Editing a nanobody against a Bacillaceae pathogenicity locus protein

The target was a protein from Bacillaceae annotated as "pathogenicity locus", possibly a single domain of it.

Target sequence: MAVFQEAPSIGPSLAEKIVNDLEIYDLNTMKNKKGGELFDQLEKQLGVWTDPCVEDQIRCLIYYANNPQSRKRWFDFTQERKAYRIKYGYPDSRPAKAWYEINES

The binder was a nanobody, with three variable loops (CDR1 to CDR3) on a supporting framework.

Starting sequence: EVQLVESGGGLVQPGGSLRLSCAASDYIFSNYIVGWYRQAPGKGREFVAAINPDDSTYYADSVKGRFTISRDNSKNTVYLQMNSLRAEDTAVYYCAAIDPVKQRPDYWGQGTQVTVSS

Predicted structure:
């Protein structure tokens, strides 16, 4: 998925999910998205507890869309994400098992 | 560039300790969860431990309380402190770059042998 290739900390797997599962096709559309909401939508579609660092990647992409010269990386958004989740939590329907717990069977 | 280099394996008696290191390239450290898997003779690779950039840690039940994973962002390095080692810990230990979206390792180090024997 070349659509977000210039953005920092965005690999092909996340880019593919943003296009295919979230139906977002360009940086202009990303500018107005909220990272926590996109993460919750993506996690619901994946069906497994998804690592919080994926939310940090999404937040990094949104920031890059608004600041194209940014060199910030996904871990620069960890504190913002933690503050958001302290205030708002996660959906009650959040999957309980992590990807590594499901693959252990 | 993609690089994962393990070190610190060796032979140790039961009850002993070892510390493994995994030096990762800047690309790996910036885009992936870094963790450890192990493979005992005749078995598949199994998850051991992982640490996120926010220092959240995950452990297999078989190692909880004995192994501690940590990271040093200034050195792009992840450590696995292994205490109270047992014969069942004997394995090749692999550093892995785990894609959090695919939910599986994309890249592996070469492995470092840990042998726990009397």
């Amino acid at each position: 998925m070349a659509v977000f290739q210039e953005a920092p900390s965005i690999g092909p797997s996340l880019a593919e999910k943003i296009v295919n599962d979230l139906e977002i096709y360009d940086l202009n559309t990303m500018k107005n998205k909220k990272g926590g909401e996109l993460f919750d939508q993506l996690e619901k579609q994946l069906g497994v507890w998804t690592d919080p660092c994926v939310e940090d990647q999404i937040r990094c992409l949104i920031y890059y869309a608004n600041n194209p010269q940014s060199r910030k990386r996904w871990f620069d958004f960890t504190q913002e994400r933690k503050a958001y989740r302290i205030k708002y939590g996660y959906p009650d329907s959040r999957p309980a098992k992590a990807w590594y717990e499901i693959n252990e069977s | 560039e993609v690089q994962l280099v393990e070190s610190g394996g060796g032979l140790v008696q039961p009850g002993g300790s070892l510390r493994l290191s995994c030096a990762a390239s800047d690309y790996i450290f910036s885009n992936y969860i870094v963790g450890w898997y192990r493979q005992a003779p005749g078995k598949g690779r199994e998850f051991v431990a992982a640490i996120n950039p926010d220092d959240s840690t995950y452990y297999a039940d078989s190692v909880k309380g004995r192994f501690t994973i940590s990271r040093d962002n200034s050195k792009n390095t992840v450590y696995l402190q292994m205490n109270s080692l047992r014969a069942e810990d004997t394995a090749v230990y692999y550093c892995a770059a785990i894609d959090p979206v695919k939910q599986r390792p994309d890249y592996w180090g070469q492995g470092t042998q840990v042998t726990v024997s009397s």

The target site combined helical residues, including Ser13, Leu14, Cys53, Val54, Trp74, Arg81, Lys82, Trp99 and Tyr100, with loop residues Val48 to Asp51 and Arg73. Numbering runs sequentially along each chain and follows no antibody scheme. All structures and binding effects described here were computed, and none was measured. Each round edited the binder's best design so far, called the current lead, and was compared with it.

Round 1. CDR3 received threonine in place of Asp99, which had hydrogen-bonded to target Ser13, and leucine in place of Lys102, which had rested against the same serine. The design ranked better and became the current lead. Thr99 hardly reached the serine, while Leu102 kept its contact, and binder Tyr58 gained one with target Trp99. Leucine may offer a better packing surface than flexible, charged lysine, but neither edit was tested alone.

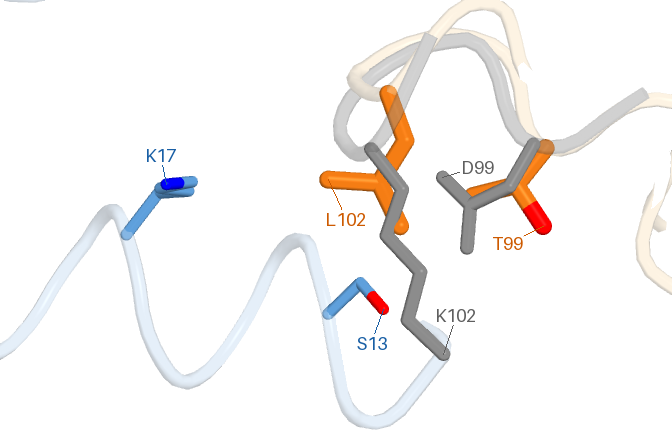
Leucine in place of Lys102 and threonine in place of Asp99, beside target Ser13 and Lys17, with old side chains gray, new ones orange and target residues blue. These views use one predicted model apiece and draw its polar contacts as dashes; the description keeps to bonds found in a majority of the models.

Round 2. The edit was tyrosine in place of Ser56, a CDR2 residue with no consistent target contact. Predicted binding was improved, and the edit was carried forward. Tyr56 lay against target Trp49, probably supplying aromatic packing that serine was too short to offer. Some contacts elsewhere faded, but binder Tyr37 gained a hydrogen bond to target Trp99, and binder Asp54 a salt bridge to target Lys82.

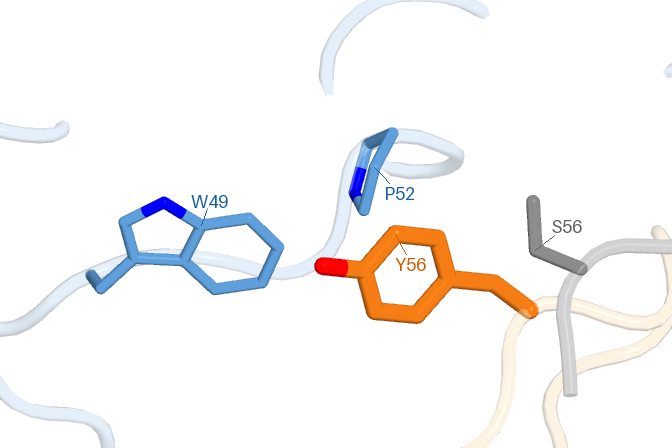
Tyrosine in place of Ser56, with target Trp49 and Pro52.

Round 3. Three edits came together: aspartate in place of Ser30 in CDR1, glycine in place of Asp55 in CDR2, and aspartate in place of Thr99. Ser30 had made a backbone hydrogen bond with target Trp74, Asp55 had lacked a regular partner, and Thr99 had grazed target Ser13. This version ranked higher and took over as the current lead. Asp99 restored the hydrogen bond to the serine, whereas Asp30 only brushed the tryptophan and Gly55 stayed clear. The recovered bond or a more relaxed CDR2 turn may have helped.

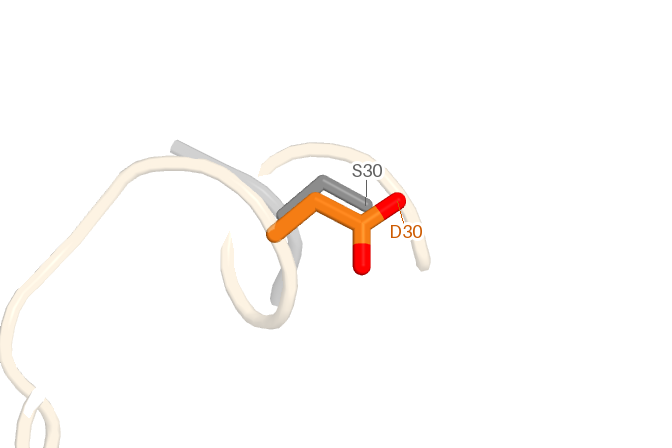
Aspartate in place of Ser30, with no target residue near enough to draw.

Round 4. CDR2 took serine in place of Asn52, which had both packed against and hydrogen-bonded to target Asp51. It ranked worse and was dropped. Ser52 scarcely met that aspartate, and binder Asp54 lost its salt bridge to target Lys82 and sat near the like charge of target Asp56. Serine was probably too short to stand in for the amide.

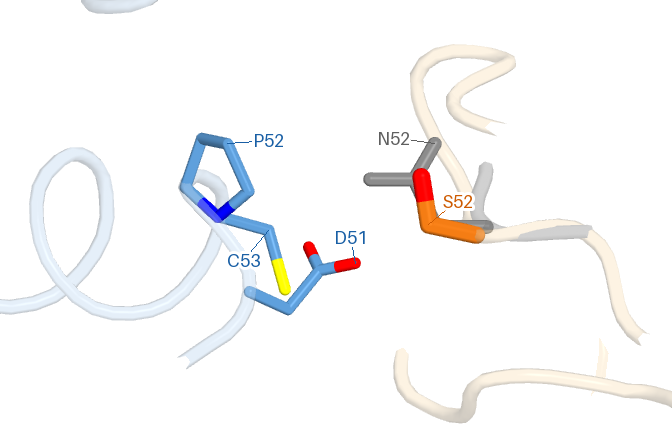
Serine in place of Asn52, with target Asp51, Pro52 and Cys53.

Round 5. This round put glutamate in place of Gln103, a CDR3 residue that had touched target Val48, Thr50 and Trp99 and hydrogen-bonded to the threonine. Predicted binding was reduced, so glutamine stayed. Glu103 kept the hydrogen bond and most of the packing. With the shape so similar, the likely cost was placing a charge against largely nonpolar neighbors.

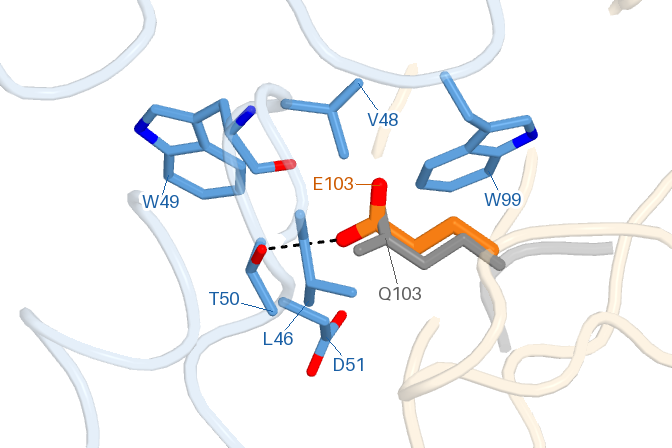
Glutamate in place of Gln103, with target Val48, Thr50 and Trp99 among the residues shown.

Round 6. The edit was isoleucine in place of Val101, which had nestled from CDR3 against target Ser13, Leu14, Lys17 and Val54. The ranking was essentially unchanged, and valine was retained. Ile101 met the same residues, suggesting room for an extra carbon but nothing to gain from it.

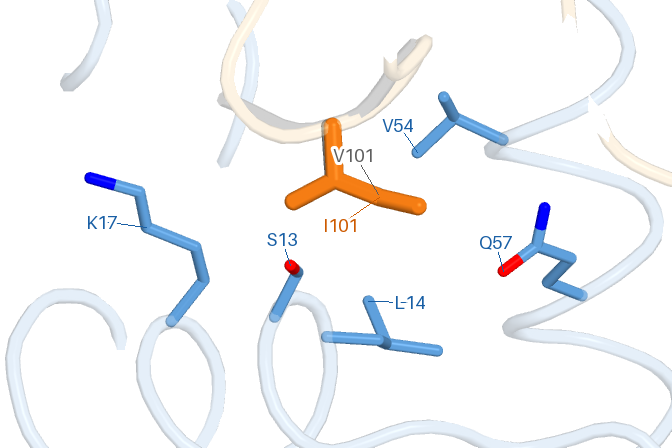
Isoleucine in place of Val101, with target Ser13, Leu14, Lys17, Val54 and Gln57.

Round 7. CDR2 received serine in place of Pro53, whose ring had rested on target Trp74. The variant ranked lower and was set aside. Ser53 still touched the tryptophan, while binder Pro100 moved from target Cys53 to Val54. The contacts offered no clear explanation, though proline's rigidity and nonpolar ring may both have mattered.

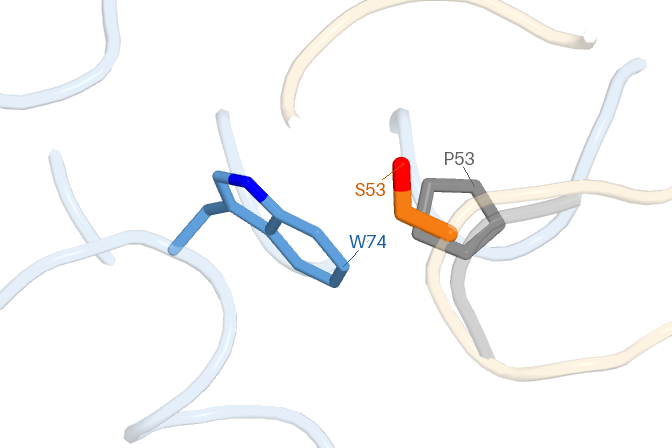
Serine in place of Pro53, with target Trp74.

Round 8. The edits were asparagine in place of Asp30, glutamate in place of Asp54 and glutamate in place of Asp99. In that order, the aspartates had brushed target Trp74, formed a salt bridge with target Lys82 and hydrogen-bonded to target Ser13. Predicted binding was unchanged, and the current lead stood. Asn30 remained peripheral, Glu54 kept the bridge and added contact with target Thr78, and Glu99 lost the hydrogen bond. Small gains and losses may have cancelled.

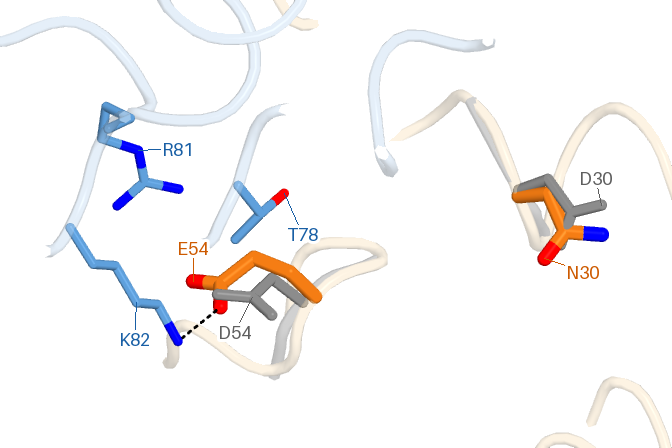
Glutamate in place of Asp54 and asparagine in place of Asp30, with target Thr78, Arg81 and Lys82.

Round 9. Next came asparagine in place of Tyr59, a CDR2 residue in only glancing contact with target Tyr100. The design ranked about level and was not adopted. Asn59 was just as remote, so this position probably contributed little to the interface.

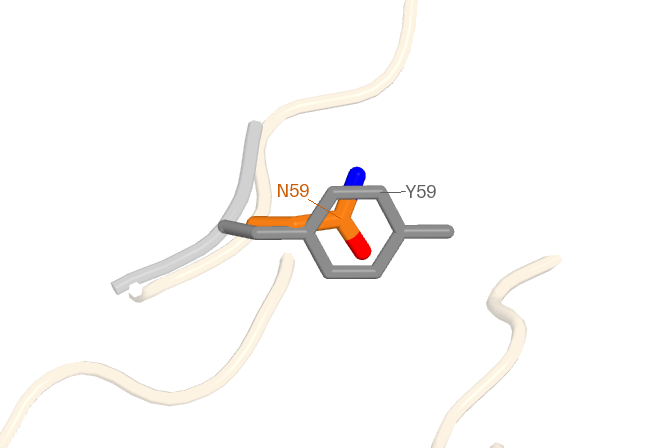
Asparagine in place of Tyr59, with no target residue near enough to draw.

Round 10. This round combined glycine in place of Asp30, serine in place of Tyr58 in CDR2, and tyrosine in place of Pro100 in CDR3. Asp30 had skimmed target Trp74, and Pro100 had touched target Cys53. Tyr58 had packed against target Trp49, Trp99 and Tyr100 and hydrogen-bonded to target Asp51. The combination ranked far worse and was discarded. Gly30 stayed marginal and the new binder Tyr100 met target Asp51 and Cys53, but Ser58 kept almost none of its predecessor's contacts. Binder Ile33, Tyr37 and Phe47 also lost target Trp99. Removing the ring at 58 was a plausible cause, though not an isolated one.

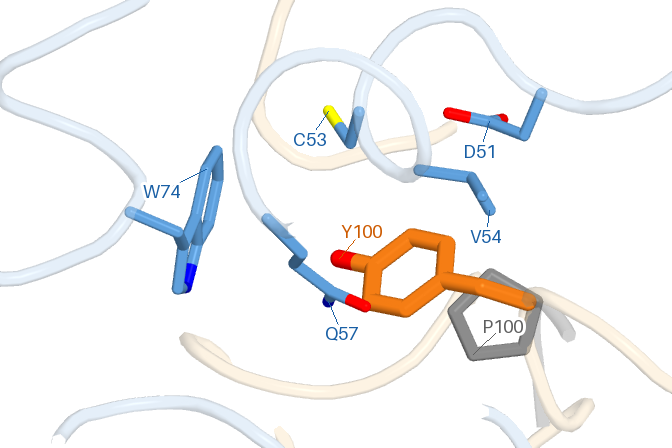
Tyrosine in place of Pro100, with target Asp51, Cys53, Val54, Gln57 and Trp74.

Round 11. The design carried arginine in place of Ile33 in CDR1, methionine in place of Pro53 and asparagine in place of Asp54. Ile33 had packed against target Asp51 and Trp99, Pro53 had touched target Trp74, and Asp54 had paired with target Lys82. Predicted binding was sharply reduced, and the edits were rejected. The binder shifted: Arg33 formed a salt bridge with target Asp51, Met53 and Asn54 met target Trp74, and binder Tyr58 lost target Asp51 and Trp99. The new charge pair apparently could not repay the wider disruption.

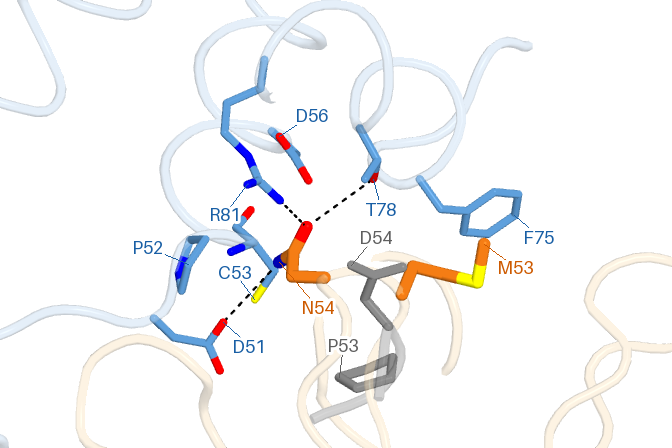
Asparagine in place of Asp54 and methionine in place of Pro53, with nearby target residues including Asp51, Thr78 and Arg81.

Round 12. The edits were histidine in place of Asn52, tyrosine in place of Val101 and tryptophan in place of Leu102. Asn52 had bonded to target Asp51, Val101 had occupied the patch around target Leu14 and Val54, and Leu102 had leaned on target Ser13. The design ranked far lower and went no further. It could not be placed reliably on the target, so new contacts were unknown. Three larger rings may have crowded the interface.

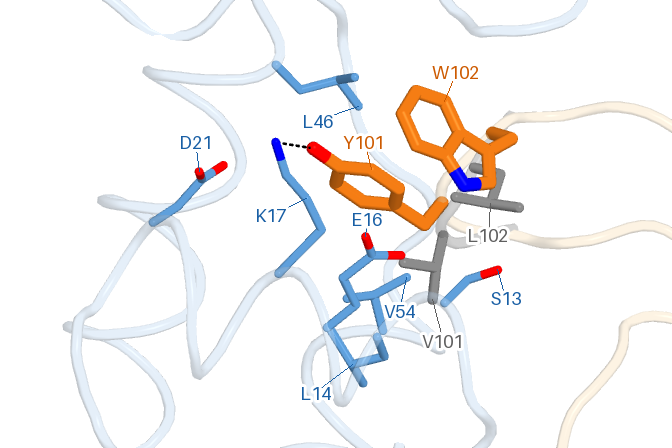
Tyrosine in place of Val101 and tryptophan in place of Leu102, with target residues including Ser13, Leu14, Lys17 and Val54.

Round 13. The edit was arginine in place of Tyr58, the partner of target Trp49, Asp51, Trp99 and Tyr100. Predicted binding held about steady, and tyrosine remained. Arg58 still packed against target Trp49 and Tyr100, adding a hydrogen bond to the backbone of target Ala96 and a salt bridge to target Glu101. Its long side chain and flat, charged tip probably offset the loss of several binder contacts with target Trp99.

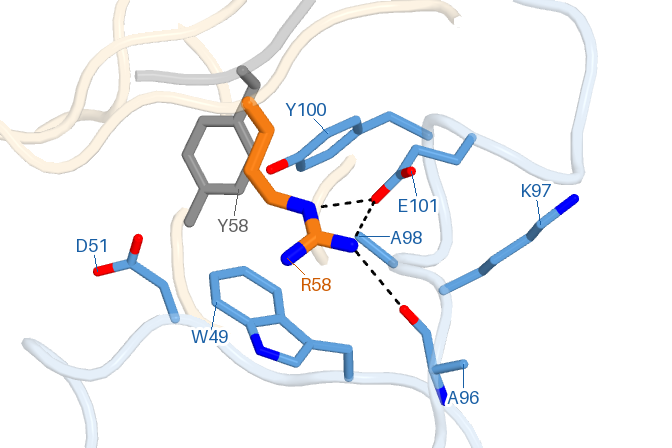
Arginine in place of Tyr58, with target residues including Trp49, Ala96, Tyr100 and Glu101.

Round 14. This round brought histidine in place of Tyr56, leucine in place of Asp99 and tyrosine in place of Pro100. The old residues had engaged target Trp49, Ser13 and Cys53, respectively. A large fall in ranking left the current lead standing. The modelled binding position was too uncertain to yield contacts. Tyrosine at binder position 100 had also featured in round 10, hinting at excess bulk, but it was never tried alone.

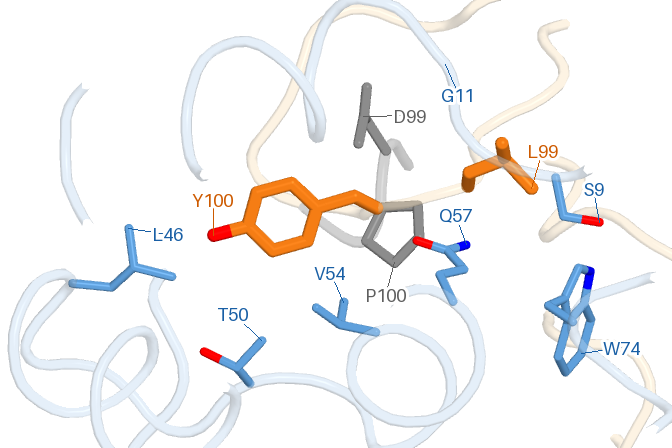
Tyrosine in place of Pro100 and leucine in place of Asp99, with target residues including Thr50, Val54, Gln57 and Trp74.

Round 15. CDR2 took lysine in place of Asn52, a hydrogen-bond partner of target Asp51. The design ranked much worse and was dropped. Lys52 did form a salt bridge with that aspartate, but binder Tyr37, Asp54 and Tyr56 lost their links to target Trp99, Lys82 and Trp49, respectively. Lysine was probably too long to fit without displacing its neighbors.

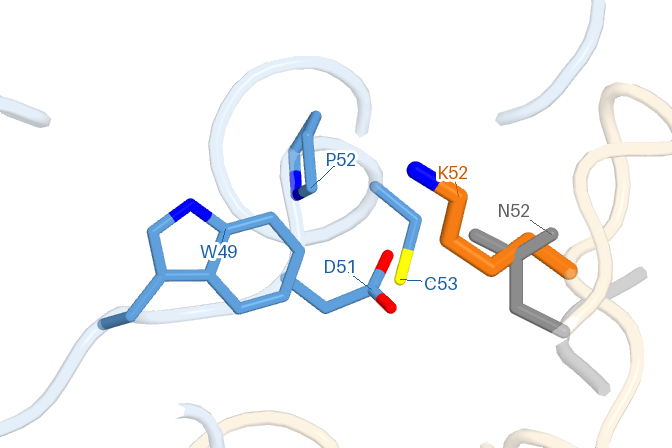
Lysine in place of Asn52, with target Trp49, Asp51, Pro52 and Cys53.

Round 16. The edits were aspartate in place of Asn52 and glutamine in place of Tyr58. Both old residues had hydrogen-bonded to target Asp51, and the tyrosine had also touched the target's aromatic cluster. Predicted binding was greatly reduced, so neither edit was kept. Asp52 set one negative charge beside another, while Gln58 reached target Tyr100 and Glu101 but not Trp49 or Trp99. Repulsion and lost packing may both have contributed.

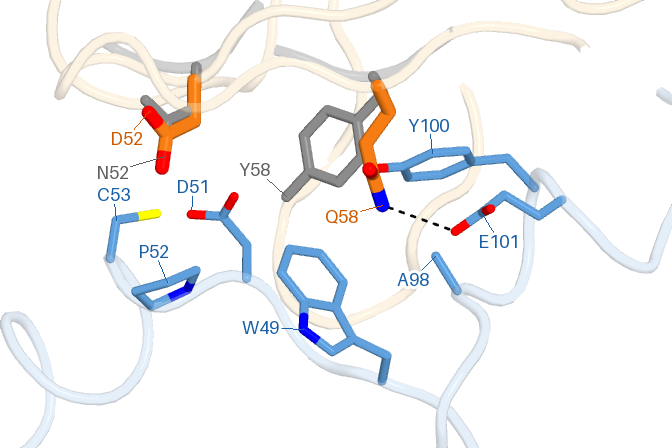
Glutamine in place of Tyr58 and aspartate in place of Asn52, with target residues including Trp49, Asp51, Tyr100 and Glu101.

Round 17. CDR1 received tryptophan in place of Asp30, which had hovered at the edge of target Trp74. The ranking hardly moved, and aspartate stayed. Trp30 made no firmer contact, suggesting that bulk alone found no use at this rim position.

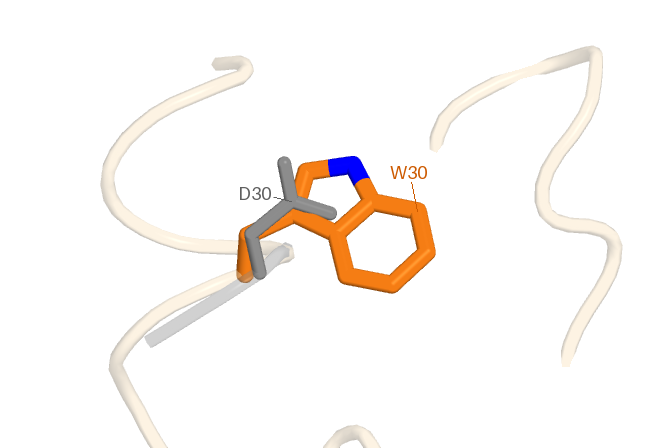
Tryptophan in place of Asp30, with no target residue near enough to draw.

Round 18. The design combined glutamate in place of Asp30, serine in place of Asn31 in CDR1, and isoleucine in place of Pro100. Asp30 had grazed target Trp74, Asn31 had hydrogen-bonded to it, and Pro100 had rested on target Cys53. It ranked better and became the current lead. Glu30 formed a salt bridge with target Arg73, and Ile100 packed against target Asp51 and Val54. Ser31 gave up its predecessor's hydrogen bond, and binder Gln103 lost its bond to target Thr50. Glutamate's longer reach and isoleucine's branched surface may have outweighed those losses, although their shares could not be separated.

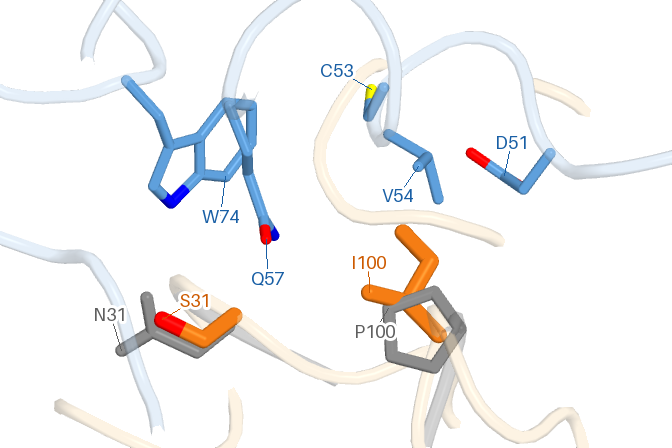
Isoleucine in place of Pro100 and serine in place of Asn31, with target Asp51, Cys53, Val54, Gln57 and Trp74.

Round 19. The edits were threonine in place of Tyr58, histidine in place of Val101 and asparagine in place of Gln103. Tyr58 had spanned target Asp51 and the aromatic cluster, Val101 had touched target Ser13, Leu14 and Val54, and Gln103 had rested on target Trp99. The variant ranked far lower and was rejected. The binder shifted, and Thr58 touched only target Glu101. His101 added hydrogen bonds with target Lys17 and Gln57, and Asn103 stayed on the tryptophan. Lost packing at 58 was again a suspect, though the other edits may have contributed.

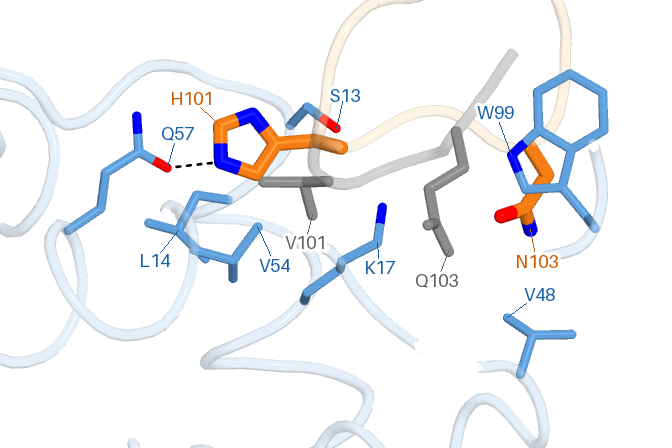
Histidine in place of Val101 and asparagine in place of Gln103, with target residues including Leu14, Lys17, Gln57 and Trp99.

The best design overall came from round 18. It differed from the start at Glu30, Ser31, Gly55, Tyr56, Ile100 and Leu102, ranked far better, and had a confidently predicted interface.

Final sequence: EVQLVESGGGLVQPGGSLRLSCAASDYIFESYIVGWYRQAPGKGREFVAAINPDGYTYYADSVKGRFTISRDNSKNTVYLQMNSLRAEDTAVYYCAAIDIVLQRPDYWGQGTQVTVSS

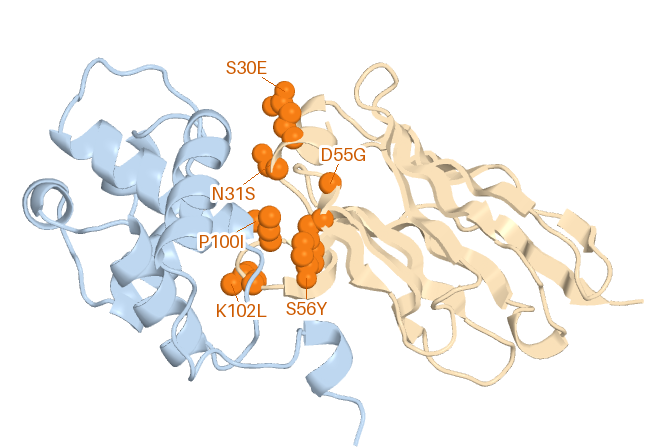
The final complex, with the target pale blue, the binder pale orange and side chains that differ from the start as orange spheres.

The predictions favored a binder that covered the target's aromatic residues Trp49, Trp99 and Tyr100, using tyrosines at 56 and 58 supported by Ile33, Tyr37, Phe47 and Ile98. Arginine was tolerated at 58, but every design with a shorter polar residue there ranked far worse. Opposite target Asp51, the preference at binder position 52 was asparagine, a compact, neutral hydrogen-bond donor. Proline at 53 suited target Trp74.

In CDR3, the favored pattern was moderately sized aliphatic side chains at 100 to 102 against target Ser13, Leu14 and Val54, flanked by a hydrogen-bonding aspartate at 99 and a neutral glutamine at 103. At the rim, acidic residues at binder positions 30 and 54 matched target Arg73, Arg81 and Lys82, although their individual value was not established.

The predictions argued against shortening or charging position 52, replacing Pro53 with serine, or making 103 acidic. Less certainly, since those edits came in combinations, they also disfavored aromatic rings at 100 to 102. New salt bridges at 33 and 52 came with lower rankings, suggesting that a charge pair here was worth having only when the surrounding fit survived or was made up by other contacts.